Student: The target is bacterial gluconokinase, with this sequence: MGVTGTGKTTVGRLLGERLGVPFADADDFHPDTNIAKMSRGTPLEDADRWPWLDAIGRWAAARGAAAGAAGVVGGVVGCSALKRSYRDRLRAAAGNGLFFLHLVGDQTLLTRRLTGRRDHFMPPSLLASQLAVLEPLESDEAGMELDVSDDSRSLAARAAAAVRLL

The starting design is a 76-residue minibinder: HLSEMQQWMKMMLEMFLKLFGEYVNEEVYEKIYALMDKYKDYELTEETRVAFFKEFMALLKEEGFGAFRDYFIYGQ

Folding the sequences together gives this model.
């Protein structure tokens, strides 16, 4: 999880490769009604997000079941999951098998990284908006924080090591 | 005299350019207009609107503008 520009997709794909499991992008799970609403130019509301988060959780539960063993990761999902309520919904749908990897960076670091990229464009106002709504992982949530000052390969290696010890 | 489909596609383009216009080069504009030309004669229905929206978001993600879709999902 994390705001846009933290490298969720890159780190998530590398993590999936290291663990030998599928990676899925959360954006691929939107129900047709969400796609239709966005296609009309209307942003989503929380009521629209619940079915979407449930679909993600069901995929994660199915991957965990296919893995079969306790402590074996079945899949990796790239999802912002910025609010505790979204993470709670994901956990409810997936069962207690979710472990959240929060890619953490402050606005200064993320702005500097985004400004230097030619293949990813992010207006500063949109980044600030995501950081403003971000609710960090709480102490009762299964997960860890990863500082994005390291490169994506190092982050994926640390994530894989942490997940294998679960 | 723009059709409903053309007016809707223009609205989507204007929303995108409001946020990202300073980063858009001529090549990206040409790809966007080619996509709009593909759909210009379609009747505006939920099916054609969704079809264009999906292709537009895929094009934008390929060109580095995937954050536009995140605006709809997360940014209010």
């Amino acid at each position: 999880m994390g705001v846009t520009g933290t490298g969720k997709t890159t780190v998530g794909r590398l993590l999936g490769e290291r663990l030998g499991v599928p990676f899925a992008d959360a954006d691929d799970f939107h129900p047709d009604t969400n796609i239709a609403k966005m296609s009309r130019g209307t942003p989503l509301e929380d009521a629209d997000r619940w079915p979407w988060l449930d679909a993600i959780g069901r995929w994660a539960a199915a991957r965990g079941a296919a893995a079969g063993a306790a402590g074996v990761v079945g899949g990796v999902v790239g999802c912002s999951a910025l609010k505790r309520s979204y993470r709670d919904r994901l956990r409810a749908a997936a069962g207690n098998g979710l472990f959240f990897l929060h890619l953490v960076g402050d606005q200064t670091l993320l702005t500097r990284r985004l400004t230097g990229r030619r293949d990813h464009f992010m207006p500063p106002s949109l980044l600030a908006s995501q950081l403003a709504v971000l609710e960090p992982l709480e102490s009762d949530e299964a997960g860890m924080e990863l500082d994005v000052s390291d490169d994506s390969r190092s982050l994926a290696a640390r994530a894989a090591a942490a997940v294998r010890l679960l | 005299h723009l059709s409903e489909m053309q007016q809707w596609m223009k609205m989507m383009l204007e929303m995108f350019l409001k946020l990202f216009g300073e980063y858009v080069n001529e090549e990206v504009y040409e790809k966007i207009y080619a996509l709009m030309d593909k759909y210009k004669d379609y009747e505006l229905t939920e099916e054609t609107r969704v079809a264009f929206f999906k292709e537009f978001m895929a094009l934008l993600k390929e060109e580095g503008f995937g954050a536009f879709r995140d605006y709809f999902i997360y940014g209010q």

Tutor: The structures and binding effects here are model predictions, so experiments might show something different.

Student: The first mutant has F20->P and R69->A. Binder F20 rests on target F121 and P123, and R69 hydrogen-bonds to the backbone of target D27. What happens?

Tutor: Predicted affinity falls, and the binder cannot be placed reliably. Proline may disrupt the first helix, and alanine cannot make arginine's hydrogen bond, so either could be responsible.

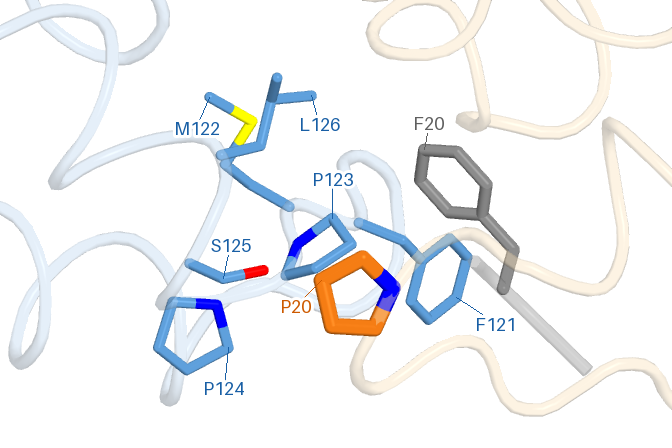
F20->P overlaid on the earlier pose near target F121 and P123, with the old side chain gray, the new one orange and target residues blue. In every panel, a dashed line is a polar contact in that particular model; only those that persist from model to model count as bonds in the text.

Student: Back on the starting design, what about A67->Y with F72->L? A67 grazes target T4, F121, M122 and L126, while F72 lies against target M38 and G41 and pairs backbones with L44.

Tutor: The calculation disfavors it and gives no dependable pose. Tyrosine might crowd its neighbors, or leucine might cover less surface than the ring.

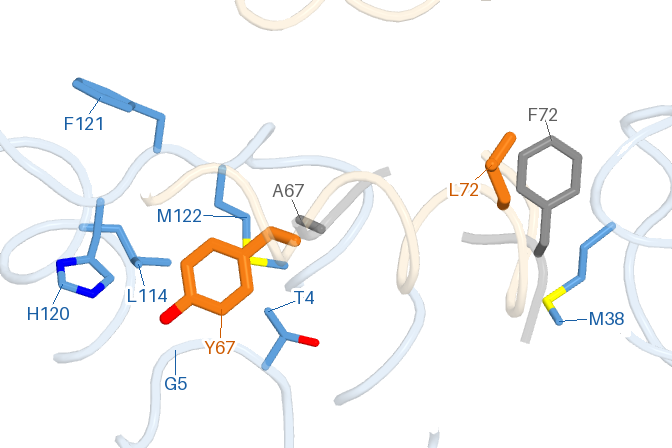
A67->Y and F72->L among target T4, M38, F121 and M122.

Student: And E63->V with Y74->I? E63 brushes target F121, and Y74 sits against target W52 and S80.

Tutor: Predicted affinity hardly moves, so the starting design stays. The pose shifts, however, putting I74 against target V73, V76 and F99, so this says little about isoleucine at the original site.

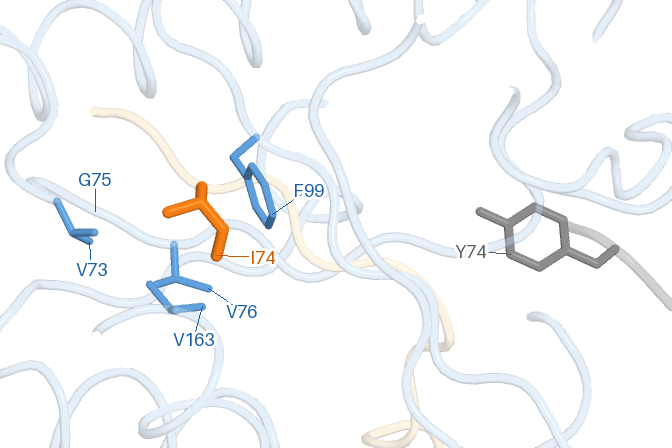
Y74->I near target V73, V76 and F99, with the old binder overlaid on the new pose.

Student: Next come R49->Q and F53->Q. Binder R49 hydrogen-bonds to target S39 and touches R40, while F53 covers target M38 and S39.

Tutor: This is expected to be a weaker binder, with no trustworthy pose. Glutamine may lack the reach of arginine or the nonpolar face of phenylalanine.

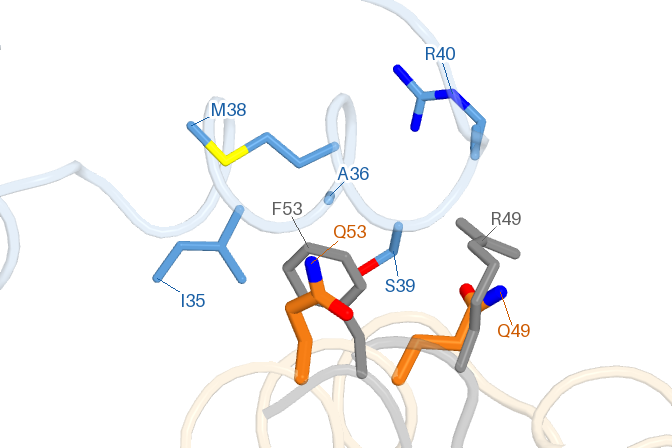
R49->Q and F53->Q beside target M38, S39 and R40.

Student: What about M11->E with Y74->Q? M11 only skims target R40 and G41, and Y74 contacts target W52 and S80.

Tutor: The calculation has no real preference, and neither mutation is kept. E11 makes no lasting contact, while Q74 hydrogen-bonds to target S80 and, through its backbone, target R49. Polar bonding may offset the lost ring packing.

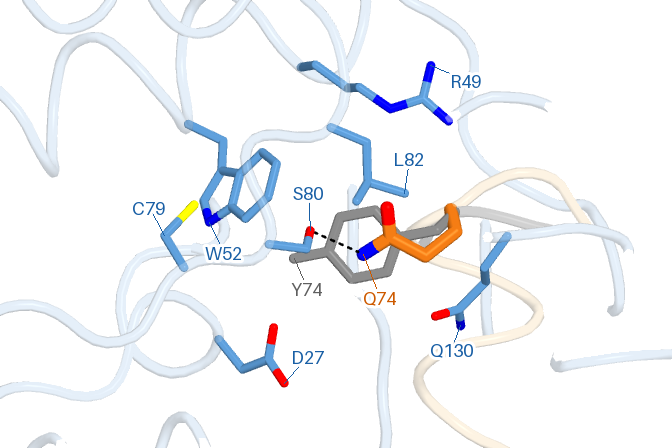
Y74->Q with target R49, W52 and S80.

Student: Then V50->A and R69->K? V50 touches target A36, and R69 has that bond to the backbone of target D27.

Tutor: Predicted affinity is about level, so both are set aside. A50 grazes target I35 and S39, and K69 leans on target D27 without the hydrogen bond, which suggests that bond is dispensable.

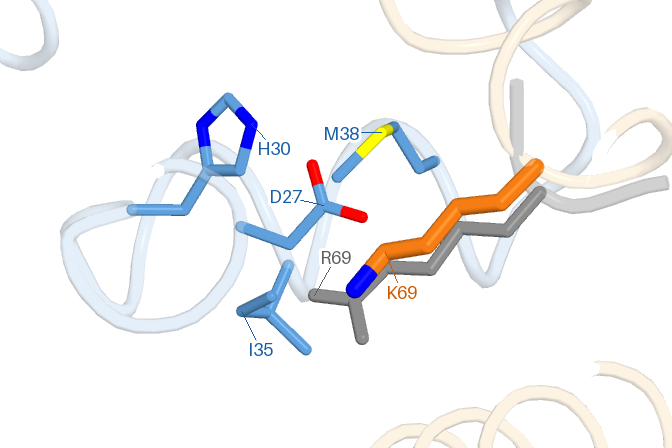
R69->K near target D27, H30 and M38.

Student: How about W8->Y with I73->V? W8 lies on target S39 and bonds to its backbone. I73 meets target H30 and W52, and its backbone bonds to target R49.

Tutor: Predicted affinity rises sharply, making this the best design so far. Y8 and V73 keep those contacts, V73 adds target M38, and binder R69 now also presses on target D27. The smaller side chains may let the binder seat more closely, though neither mutation can be credited alone.

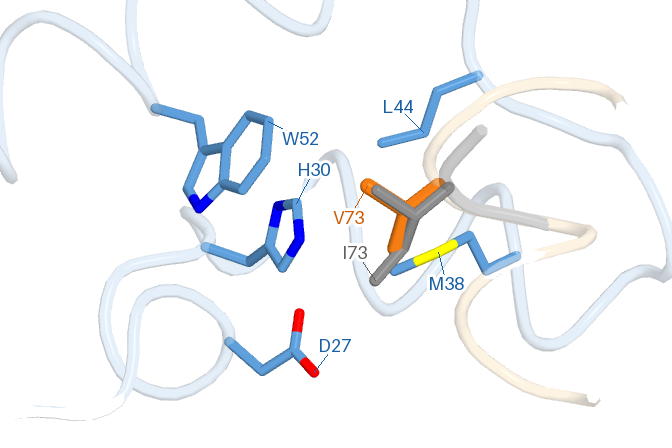
I73->V among target H30, M38 and W52.

Student: Building on that, what do R69->Y and Y74->Q do? R69 contacts target D27. Y74 lies against target W52 and S80, with hydrogen bonds to target R49 and S80.

Tutor: The calculation favors the pair, and both are carried forward. Y69 spans target D27 and M38, while Q74 keeps the backbone bond to target R49 and bonds to Q130. Since Y74->Q was part of a neutral mutant earlier, the ring at 69 is the likelier contributor, although the background differs.

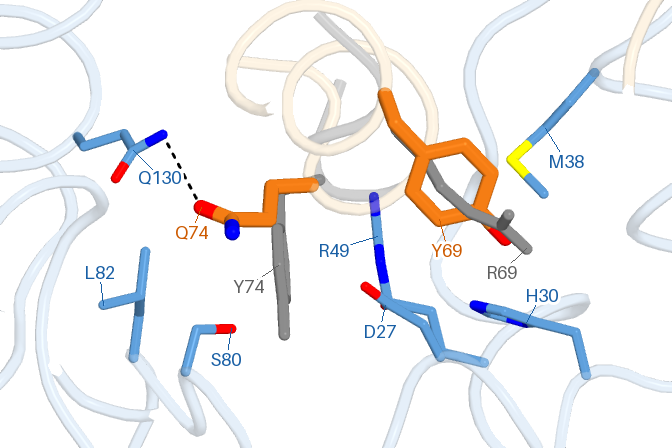
R69->Y and Y74->Q with target D27, M38, R49 and Q130.

Student: Now R49->E and K54->I. Binder R49 bonds to target S39 but sits near the similarly charged R40, and K54 rests on target I35.

Tutor: This is expected to be a much weaker binder, and no reliable pose emerges. Glutamate looks complementary to target R40, but losing arginine's contacts, or putting branched isoleucine at 54, may outweigh any attraction.

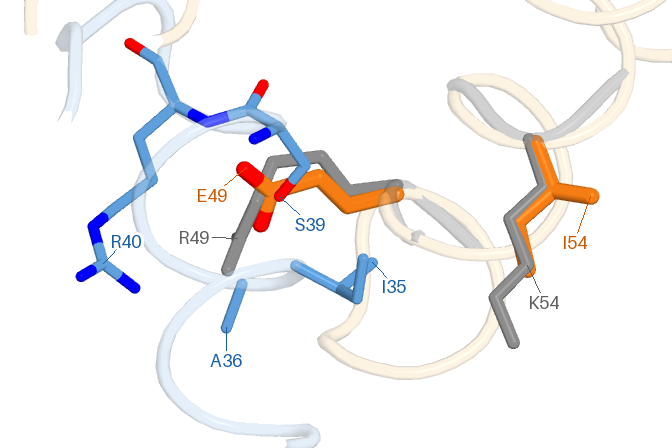
R49->E and K54->I overlaid on the earlier pose near target I35, S39 and R40.

Student: What if that arginine changes by R49->M, alongside G64->T? G64 is in a loop and pairs backbones with target F121.

Tutor: Predicted affinity falls. M49 touches target R40 but loses the bond to S39. T64 keeps its backbone pairing and reaches target R118 and D119, yet contacts with target I35, P123 and L126 are lost elsewhere. The missing bond or a less flexible loop could explain it.

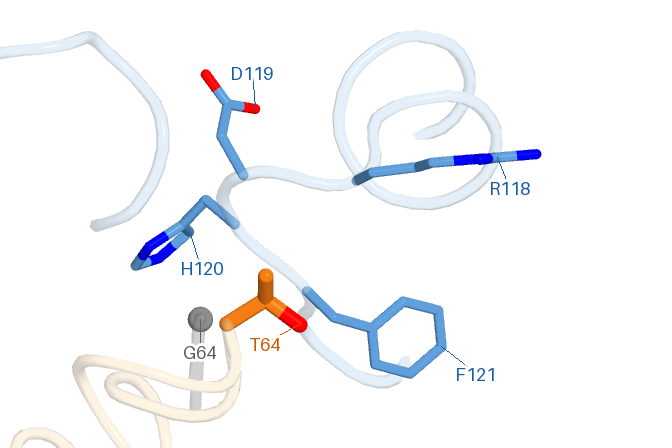
G64->T beside target R118, D119 and F121.

Student: And K10->Q with Q74->L? K10 has no stable target contact, while Q74 bonds to target R49 and Q130.

Tutor: This is expected to be a stronger binder and becomes the best design so far. L74 retains the backbone bond to target R49 and nestles against S80, L82 and Q130, while binder Q76 gains a bond to target S129. Q10 stays out of contact, so leucine's nonpolar fit is the probable cause.

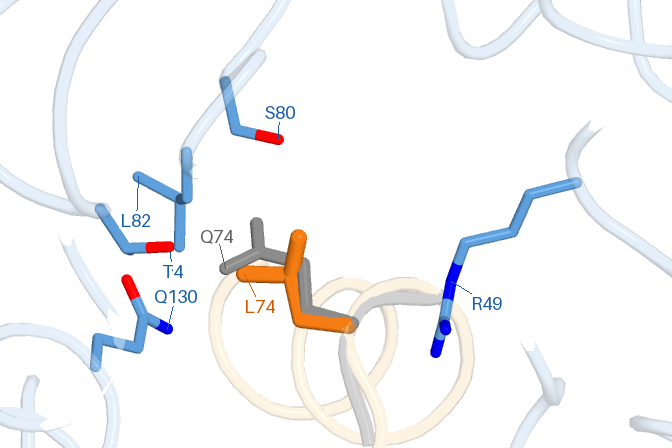
Q74->L among target S80, L82 and Q130.

Student: What about E14->D with V73->T? E14 is not engaged with the target, and V73 contacts target H30, M38 and W52.

Tutor: Predicted affinity is essentially unchanged, so neither is adopted. D14 remains unengaged. T73 hydrogen-bonds to target H30 and still touches W52, but loses M38. Threonine is shaped like valine, and its new bond may balance the lost packing.

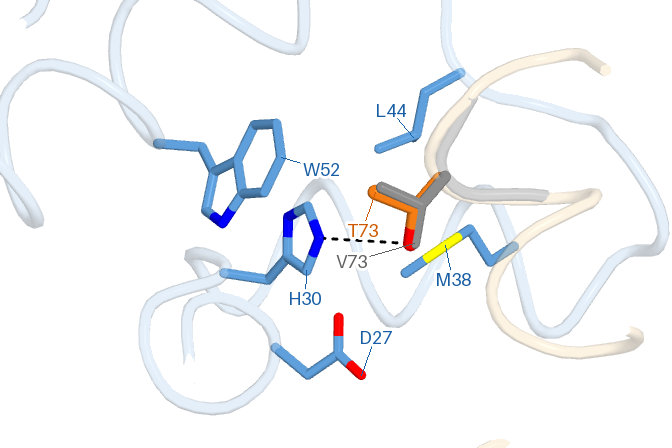
V73->T near target H30, M38 and W52.

Student: Next are M12->F and E63->L. M12 lightly touches target S39 and G41, as E63 does target F121.

Tutor: The calculation is indifferent, and the best design so far stands. F12 settles on target S39 and G41, while L63 remains peripheral. Binder M15 loses its contact with target G41, so one contact may simply replace another.

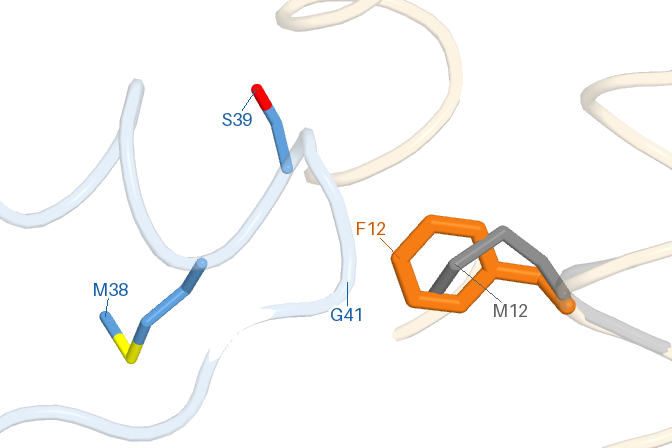
M12->F beside target M38, S39 and G41.

Student: How do E46->D and L74->A fare? E46 grazes target A36 and R40, and L74 sits against target S80, L82 and Q130.

Tutor: Predicted affinity falls steeply. D46 has no lasting contact, and A74 keeps only its backbone bond to target R49. Binder Q76 also loses its bond to target S129. Alanine probably leaves empty the space leucine filled, though E46->D may contribute.

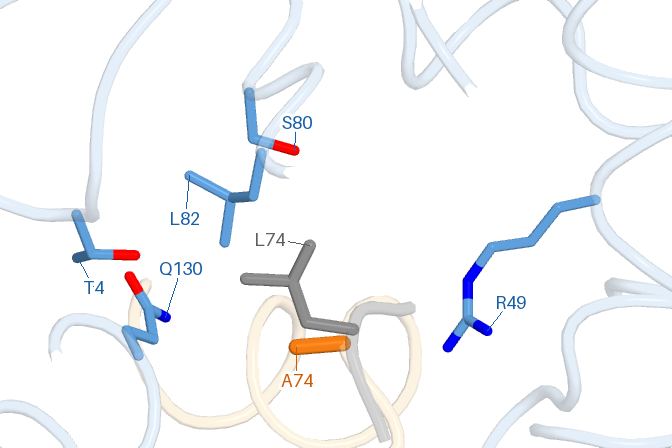
L74->A with target R49, S80, L82 and Q130.

Student: What about F65->I with Y71->L? F65 lies on target F121, and Y71 on target P43.

Tutor: The calculation strongly disfavors them. I65 still meets target F121, but L71 contacts target L126 instead of P43. Binder F20 loses target F121, and binder F72 loses target T42. One or both original rings may help position these other contacts.

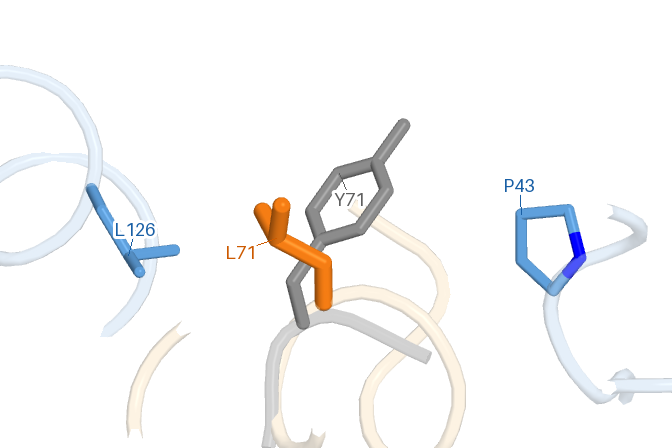
Y71->L with target P43 and L126.

Student: And F53->Q with F72->L? F53 covers target M38 and S39, while F72 covers target M38, G41 and T42.

Tutor: A far weaker binder is expected. Q53 keeps only target S39. L72 retains target M38, G41 and the backbone bond to L44, but trades T42 for P43. Removing both rings around target M38 likely loosens the packing, though their separate effects are unknown.

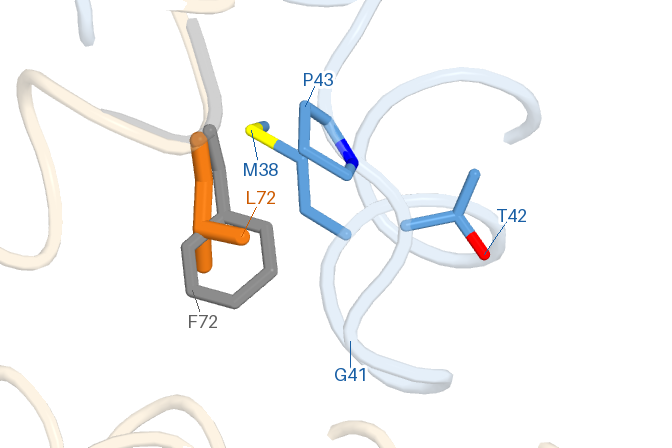
F72->L near target M38, G41, T42 and P43.

Student: Which design is best overall?

Tutor: It carries W8->Y, K10->Q, R69->Y, I73->V and Y74->L, the last by way of glutamine, and its predicted affinity is far above that of the start. Its sequence is: HLSEMQQYMQMMLEMFLKLFGEYVNEEVYEKIYALMDKYKDYELTEETRVAFFKEFMALLKEEGFGAFYDYFVLGQ

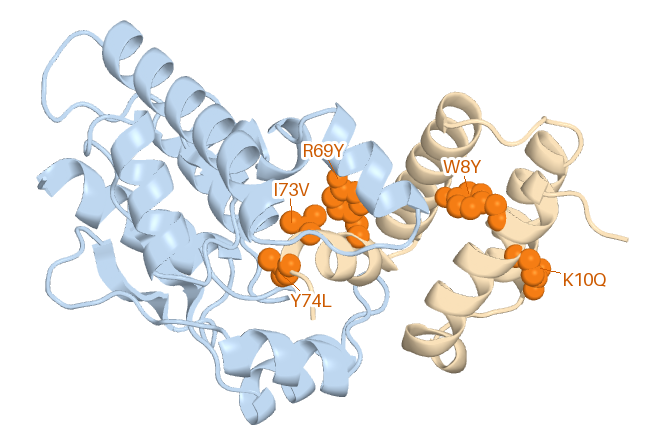
The final complex, with the target pale blue, the binder pale orange and side chains that differ from the start as orange spheres.

Student: So what does this target want from a binder?

Tutor: The predictions favor close packing along the binder's fourth helix: tyrosine at 69 across target D27 and M38, a compact branched residue at 73 against target H30 and W52, and leucine at 74 beside target S80, L82 and Q130. Backbone hydrogen bonds join binder positions 64, 72 and 73 to target F121, L44 and R49, respectively.

They also favor keeping rings at 53 and 72 around target M38, at 20 and 65 by target F121, and at 71 on target P43, with binder Y8 and R49 bonding to target S39. Most of this evidence comes from paired mutations, so individual roles are inferred. On that basis, avoid stripping out those rings, replacing binder R49, shrinking 74 to alanine or putting proline at 20, and be wary of added bulk at 64 and 67.